The target is COMM domain-containing protein 3 from Paramecium, possibly a single domain of it: MNIQETKNIPEEVAKGLGQLAKDPFTQQNFDKLSKCVFMNLAGEENNTKILDQLNSEPLTNELFNLILLFTVQCIKLQLMEIEISTNLYDYGFDQTIVDGYIKKFTQFKQFVNDPDNAIIAANFESKIGFNYLVDVDWQQEIVVSSKYANKVYQEIYKIQLHTKSTDNKDKDIVFKCTLPQLIEINNQLGIMVKNIESSSDLKHLK

Starting nanobody, numbered sequentially along the chain: QVQLQESGGGLVQAGGSLRLSCAASGSDDTFFFMGWYRQAPGKQREFVAISLSVGTSYAGSVKGRFTISRDNAKNTVYLQMNSLEPEDTAVYYCNVLEDSTDYWGQGTQVTVSA

Folding the sequences together gives this model.
């Protein structure tokens, strides 16, 4: 009997975890990678000995991302501990792994629900709805004005951002700009990257 | 194996202060979840405070009076307890969650007299 009709973990996440649970690497390392996931959600810099030791293994990134997506969905759907446990058991994880995950989840949830942790809550909220840029397409268009007797030749660039959400749904963002506007967008992205790199010390984060 | 050593408990008058310490050993990594729980006689162990590497959380009954802090270089967590009240009397336990296991210290007695 399937009880997940209305508040279900996305099928792709559930199938991915169920498939990876069959691999001994997953069973051996789920606890370690889930710790890294909670550190990532709390806004900790993503550089621990654990992640470094595992990063050379072929399944590390896939397992990390699936645990991250699962965790985000459990929070978004407001699943109770028994519901989370049931899902993990259904995927094939044993009691030790499930109990360890639930302990981390409970401590993390206690932490982020405290109003005094506003900076951590803000970091978590930015990840829960975050879309990833996957690809960019563009094309040149020529605009011919029909409002006046005279036609105006104007080059416009249609930019299409292909994104995926943390629940693995595709979303396209489309906008049009002139070449000078496109150059300015590129310049502003460069400035943003430099600012992010210079603020890697989290003391300045508000 | 993770090992926890608490210290700093004792007898203090109401309104007084104590500082608890807990040194954790047995892992080369920085512990992510470090915290304090307490258990009064005949009651269940209850949450007091937790420290993640970037922030803290407190039980409502101790907020504003207790402060958790940590020294990651020493894997040590501290609980500064101010404005102590008789209802704070309990055995205070250090807790670390590592490798899917809750590790607990032996506990340190805090007694607050009227």
């Amino acid at each position: 009997m399937n009880i997940q009709e209305t508040k279900n973990i996305p099928e792709e996440v559930a199938k991915g975890l169920g498939q990876l649970a069959k691999d001994p690497f997953t069973q051996q390392n789920f606890d370690k990678l889930s710790k890294c996931v909670f550190m990532n959600l709390a806004g900790e810099e993503n550089n621990t000995k654990i992640l470094d030791q595992l990063n050379s293994e072929p399944l590390t990134n896939e397992l990390f991302n699936l645990i991250l997506l699962f965790t985000v969905q459990c929070i978004k759907l407001q699943l109770m501990e028994i519901e989370i446990s049931t899902n993990l058991y259904d995927y094939g994880f044993d009691q030790t792994i499930v109990d360890g995950y639930i302990k981390k989840f409970t401590q993390f949830k206690q932490f982020v629900n405290d109003p005094d942790n506003a900076i951590i809550a803000a970091n978590f909220e930015s990840k829960i709805g975050f879309n990833y840029l996957v690809d960019v397409d563009w094309q040149q268009e020529i605009v011919v004005s029909s409002k006046y007797a005279n036609k105006v030749y104007q080059e416009i660039y249609k930019i299409q951002l292909h994104t995926k959400s943390t629940d693995n749904k595709d979303k396209d963002i489309v906008f049009k700009c002139t070449l000078p506007q496109l150059i300015e967008i590129n310049n502003q992205l460069g400035i943003m990257v430099k600012n992010i790199e210079s603020s890697s010390d989290l003391k300045h984060l508000k | 194996q993770v090992q926890l050593q608490e210290s700093g408990g004792g007898l203090v008058q109401a309104g007084g202060s104590l500082r608890l310490s807990c040194a954790a050993s047995g892992s080369d990594d920085t512990f992510f979840f470090m915290g304090w729980y307490r258990q009064a006689p005949g009651k269940q162990r209850e949450f007091v405070a937790i420290s993640l590497s970037v922030g803290t959380s407190y039980a409502g009954s101790v907020k504003g009076r207790f402060t958790i802090s940590r020294d990651n270089a020493k894997n040590t967590v501290y609980l500064q307890m101010n404005s102590l009240e008789p209802e704070d009397t309990a055995v205070y336990y250090c807790n670390v969650l590592e490798d899917s296991t809750d590790y607990w210290g032996q506990g340190t007695q805090v007694t607050v007299s009227a």

All structures and outcomes described here are model predictions, and none comes from an experiment.

The first step is D29W in CDR1, where the binder's Asp29 rests against target Ile50. Predicted affinity decreases. The mutant has no reliable placement on the target, so its contacts cannot explain the loss. The starting design remains the parent sequence, the best design so far, on which each mutation is made and against which it is judged.

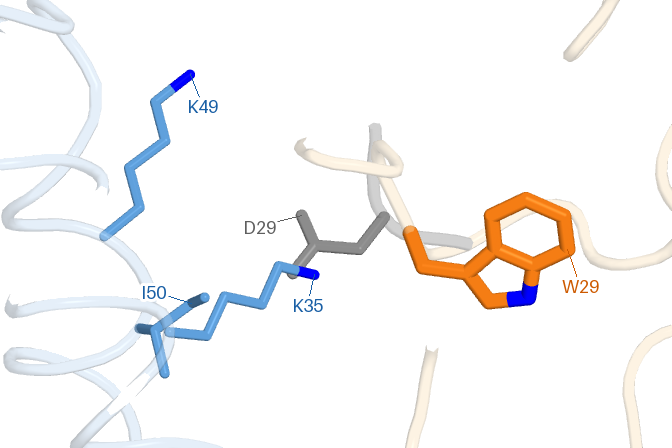
D29W beside target Lys35, Lys49 and Ile50, with the old side chain gray, the new one orange and target residues blue. In every panel, a dashed line is a polar contact in that particular model; the text follows the consensus of the predictions, so the two can differ.

S53R changes a CDR2 serine that touches and hydrogen-bonds to target Glu44. The mutant underperforms in silico and is dropped. Arginine could in principle pair with glutamate, but no dependable pose emerges, perhaps because the long side chain fits poorly where a short one already reaches.

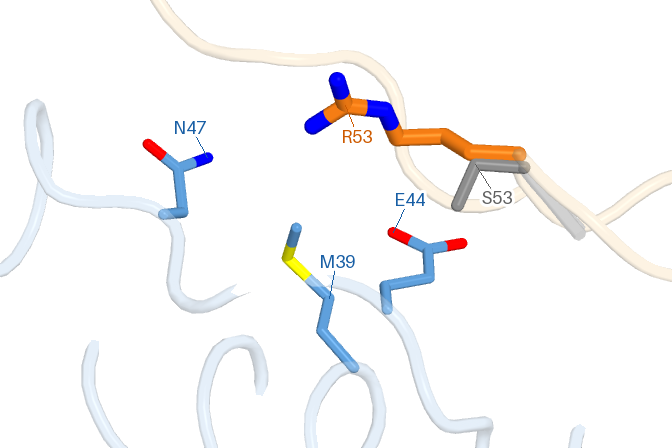
S53R with target Met39, Glu44 and Asn47.

Next door, L52S replaces a leucine lying against target Phe111. Computed binding goes down, and Leu52 stays. The new complex is uncertain, though a small polar serine would presumably cover the aromatic ring less well.

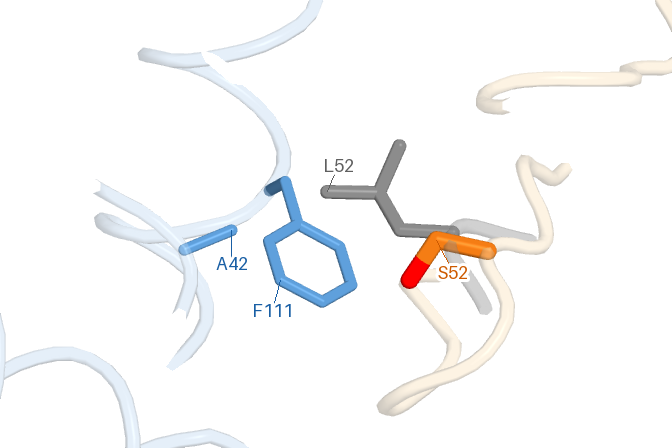
L52S near target Ala42 and Phe111.

F32S removes a CDR1 ring that sits on Lys35, Phe38, Met39 and Ala42 of a target helix. The mutation is predicted to be deleterious and is not kept. There is no trustworthy pose to inspect, but lost cover for this largely nonpolar patch is a likely cause.

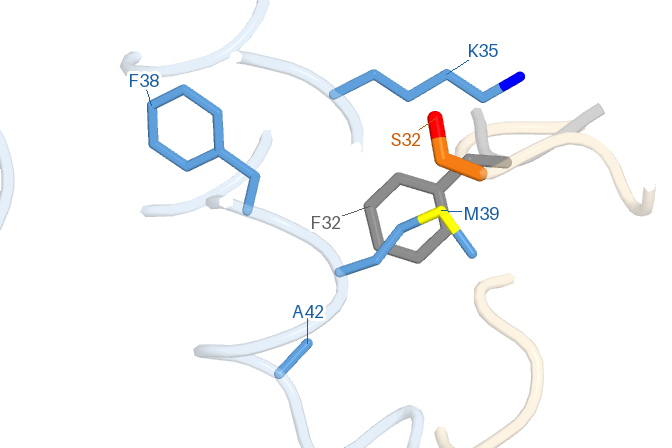
F32S with target Lys35, Phe38, Met39 and Ala42.

In CDR3, D99R reverses the charge of an aspartate close to the likewise negative target Asp31. The variant is predicted to bind more weakly, so Asp99 remains. Relieving the repulsion looks helpful on paper, and with the mutant's placement unresolved, the result goes unexplained.

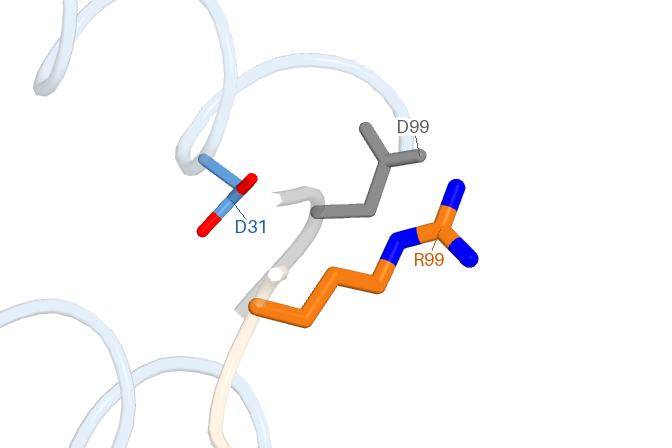
D99R and target Asp31.

S57A takes the hydroxyl off a CDR2 serine that touches target Phe111 and hydrogen-bonds to target Asp114. Predicted affinity increases, and Ala57 enters the parent sequence. The alanine lies against both residues, suggesting that a snug fit matters more here than the hydrogen bond. CDR3 also shifts, which may contribute: binder Ser100 gains hydrogen bonds to target Lys103 and Lys104 while losing a backbone bond to target Asp31.

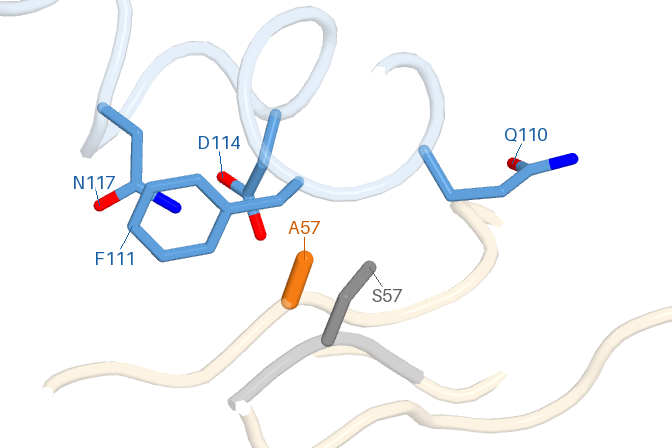
S57A among target Gln110, Phe111, Asp114 and Asn117.

L97Y enlarges a CDR3 leucine that contacts target Lys103, Lys104 and Gln107. Computed binding goes down sharply, and the mutation is set aside. The binder cannot be placed with confidence, so CDR3 may be unable to accommodate the ring in this particular sequence.

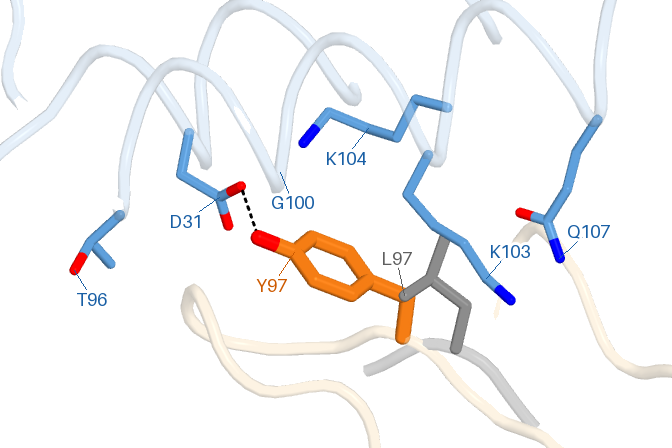
L97Y with target Asp31, Gly100, Lys103, Lys104 and Gln107.

F33G strips away a CDR1 side chain that leans on target Lys104 and Gln107. The variant underperforms by a wide margin in silico, and Phe33 is retained. No convincing pose is found. Glycine both removes the ring and loosens the backbone, and either could be responsible.

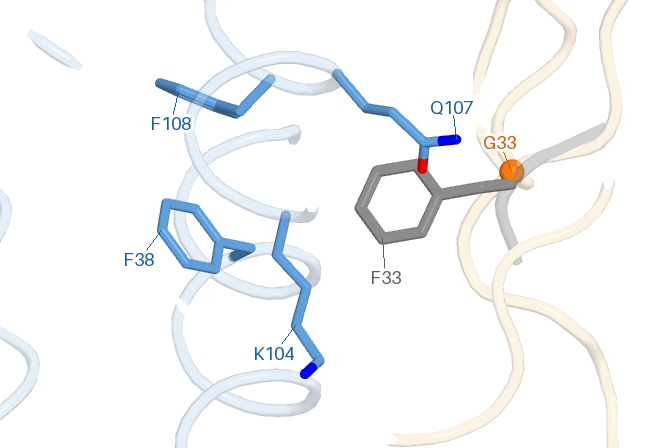
F33G near target Phe38, Lys104, Gln107 and Phe108.

S100M replaces the CDR3 serine that hydrogen-bonds to target Asp31 and Lys104, touches target Gly100 and has a backbone hydrogen bond with target Lys103. This step is predicted to be beneficial, making the parent sequence S57A+S100M. Met100 keeps the backbone bond and stretches across target Asp31, Thr96 and Gly100, while binder Asp102 gains a hydrogen bond to target Gln107. The flexible methionine probably fills space that the target's glycine leaves on the helix surface.

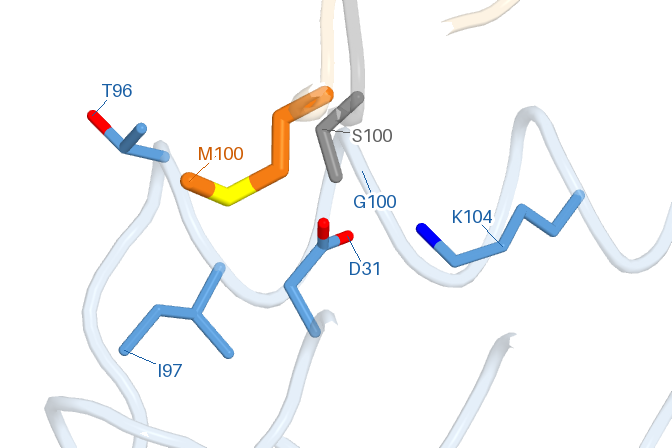
S100M with target Asp31, Thr96, Ile97, Gly100 and Lys104.

L97Y is now made alongside Met100, with the leucine still against target Lys103, Lys104 and Gln107. Predicted affinity decreases, leaving the parent sequence unchanged. Tyr97 settles on target Gly100 and Lys103, while binder Met100 loses its contact with the former and its backbone bond to the latter. In this pose the ring seems to displace its neighbour without enough in return.

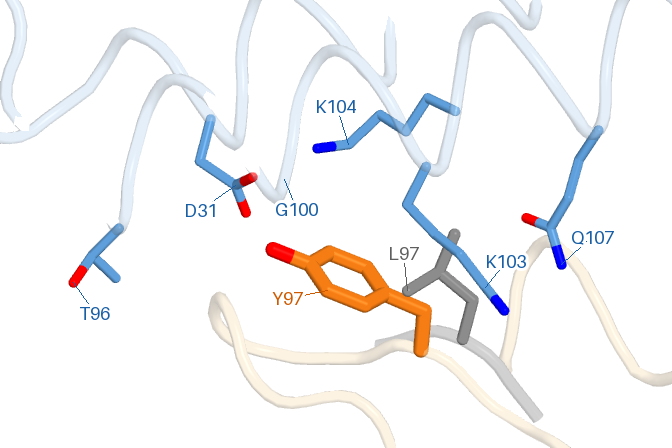
L97Y near target Asp31, Thr96, Gly100 and Lys103.

F32T puts a threonine in place of the ring, which in this parent sequence touches target Phe38 and Met39. The mutant is predicted to bind far more weakly and is discarded. Thr32 reaches target Lys35 and Met39 but not Phe38, and is probably too short and polar for the patch.

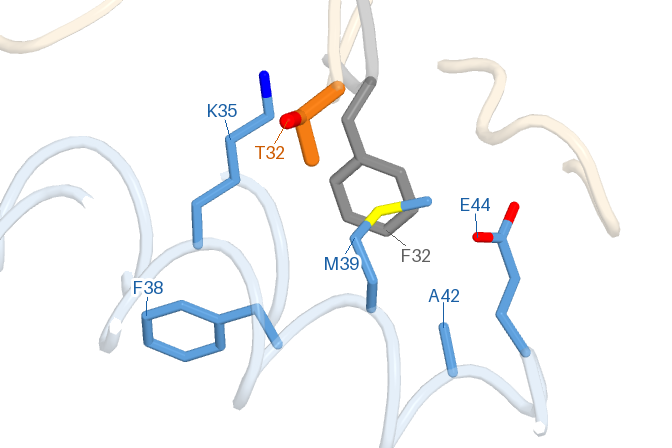
F32T with target Lys35, Phe38, Met39, Ala42 and Glu44.

F32L exchanges the same ring on target Phe38 and Met39 for an aliphatic side chain. Computed binding goes down, so Phe32 stays. Leu32 holds both contacts and adds target Lys104, but binder Val54 parts from target Glu44, and binder Leu97 and Asp102 from target Gln107. Together with the serine and threonine results, this suggests that the ring's size and shape matter as well as its hydrophobicity.

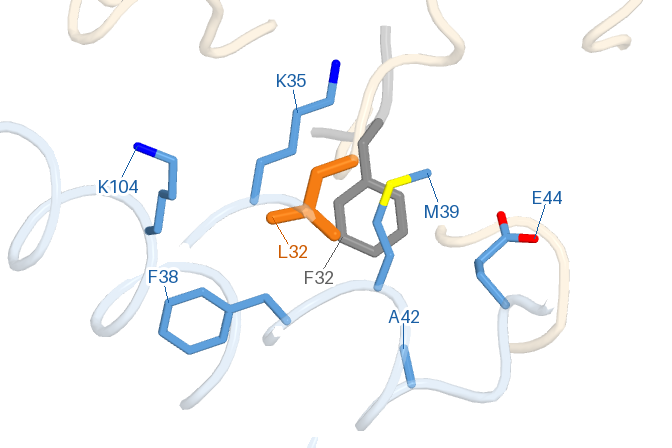
F32L beside target Phe38, Met39 and Lys104.

L52G deletes the CDR2 side chain that now lies against target Phe108 and Phe111. The mutation is predicted to be deleterious and is left out. Gly52 makes no lasting contact with the target. Binder Phe33 picks up target Phe111 and lets go of target Lys104, a rearrangement that apparently cannot replace the leucine's nonpolar bulk.

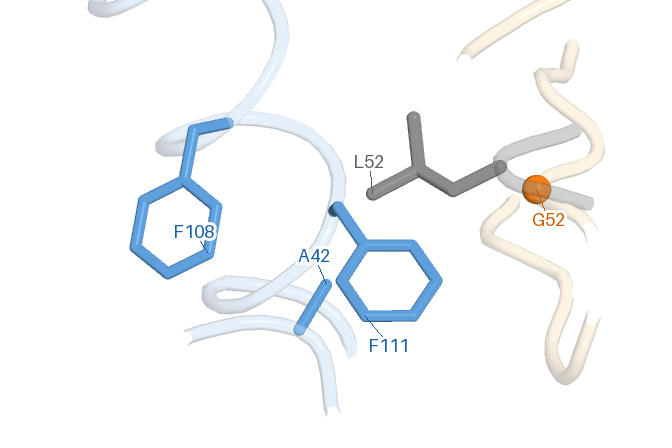
L52G with target Ala42, Phe108 and Phe111.

S53N swaps the serine hydrogen-bonded to target Glu44 for an asparagine. The variant outperforms in silico, and the parent sequence becomes S53N+S57A+S100M. Asn53 also bonds to Glu44, and binder Leu52 gains a contact with target Ala42. Unlike arginine, a compact neutral amide may preserve the polar contact while seating CDR2 more closely.

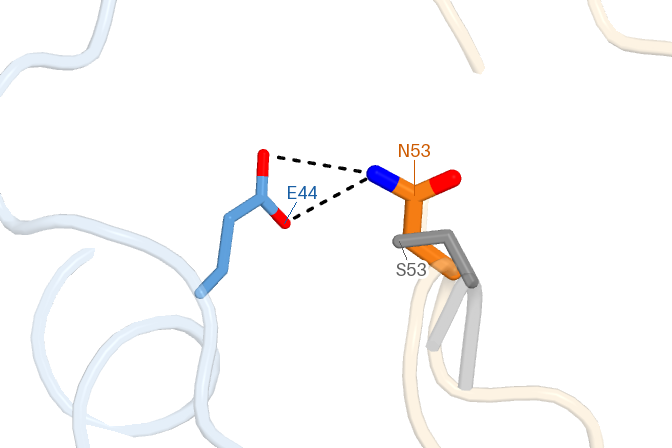
S53N and target Glu44.

D29W is made on this background, where binder Asp29 forms a salt bridge with target Lys49. Predicted affinity decreases, and the aspartate is kept. Trp29 finds no stable partner, binder Phe33 loses target Phe38, and binder Leu52 loses target Ala42 and Phe108. As may also be true in the first step, the tryptophan seems to give up a contact without finding a surface to cover.

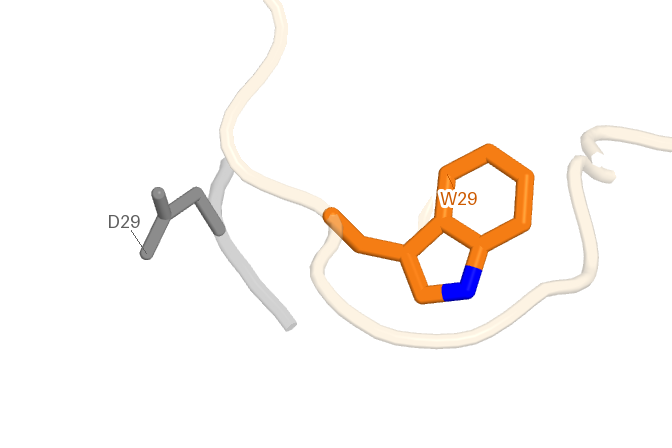
D29W, with the old binder laid onto the new pose.

L97Y is next combined with both Asn53 and Met100, again replacing a leucine on target Lys103, Lys104 and Gln107. The mutant is predicted to bind more tightly, and Tyr97 is carried forward. It lies on target Gly100 and Lys103 as before, but now also hydrogen-bonds to target Asp31. Binder Phe33 trades target Phe38 for Phe108, and framework Tyr37 bonds to target Gln107, although binder Leu52 loses target Ala42 and Phe108. Only S53N separates this from the previous L97Y variant, so the CDR2 change may favor a pose in which the tyrosine finds a polar partner.

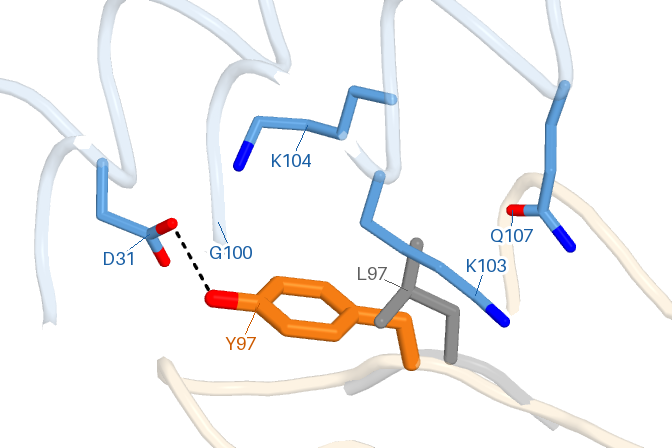
L97Y among target Asp31, Gly100, Lys103, Lys104 and Gln107.

L52R introduces a charge where the leucine touches target Phe111. Computed binding goes down steeply, and the parent sequence stands. Arg52 still reaches Phe111 and forms a salt bridge with target Glu44, but binder Asn53 loses its backbone bond to that glutamate. Binder Phe32 and Tyr37 also lose target Ala42 and Gln107, respectively. The new ion pair plausibly pulls the interface away from the fit that leucine supports.

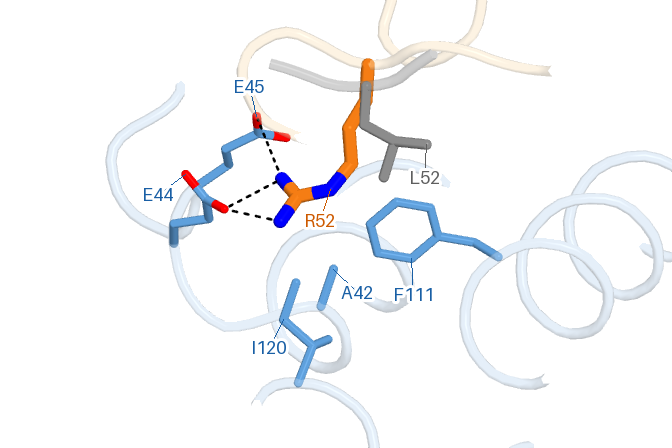
L52R with target Ala42, Glu44, Glu45, Phe111 and Ile120.

G55Y adds a ring to a CDR2 glycine that only grazes target Phe111. It is predicted to be strongly deleterious and is not adopted. The mutant's pose is unresolved; the loop may lack room for tyrosine or need backbone angles that glycine allows.

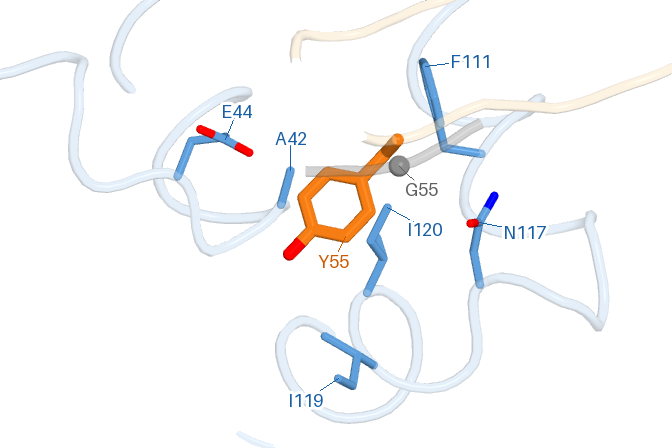
G55Y near target Glu44, Phe111, Asn117, Ile119 and Ile120.

The best design overall is S53N+S57A+L97Y+S100M, predicted to bind far more tightly than the start, with a confidently modelled interface: QVQLQESGGGLVQAGGSLRLSCAASGSDDTFFFMGWYRQAPGKQREFVAISLNVGTAYAGSVKGRFTISRDNAKNTVYLQMNSLEPEDTAVYYCNVYEDMTDYWGQGTQVTVSA

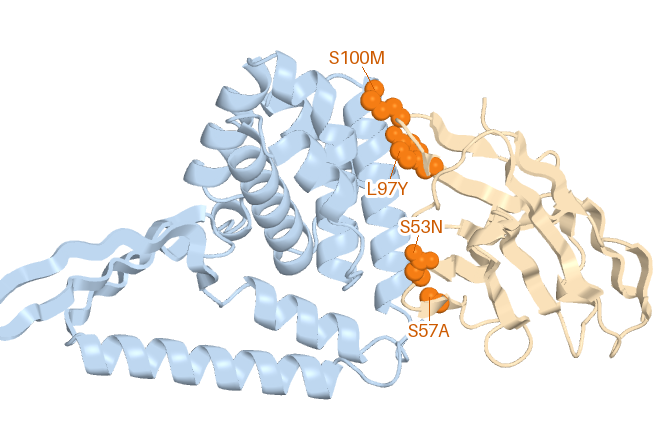
The final complex, with the target pale blue, the binder pale orange and side chains that differ from the start as orange spheres.

The predictions favor a binder with an aromatic and nonpolar core: Phe32 on target Phe38, Met39 and Ala42, Phe33 on target Gln107 and Phe108, and Leu52 on target Phe111. Nearby in CDR2 they favor compact residues, with Asn53 at target Glu44, glycine at 55, and Ala57 against target Phe111 and Asp114. In CDR3 they favor a long nonpolar Met100 on target Asp31 and Thr96, and a hydrogen-bonding Tyr97, which helps only in the sequence that also carries Asn53. Modelled salt bridges, untested by mutation, join binder Glu98 to target Lys35, binder Asp102 to target Lys103, and binder Lys63 to target Asp114 and Asp116.

The predictions disfavor smaller side chains at binder positions 32, 33 and 52, bulky rings at 29 and 55, and arginine at 52, 53 or 99, even though an acidic target residue lies near each of those three.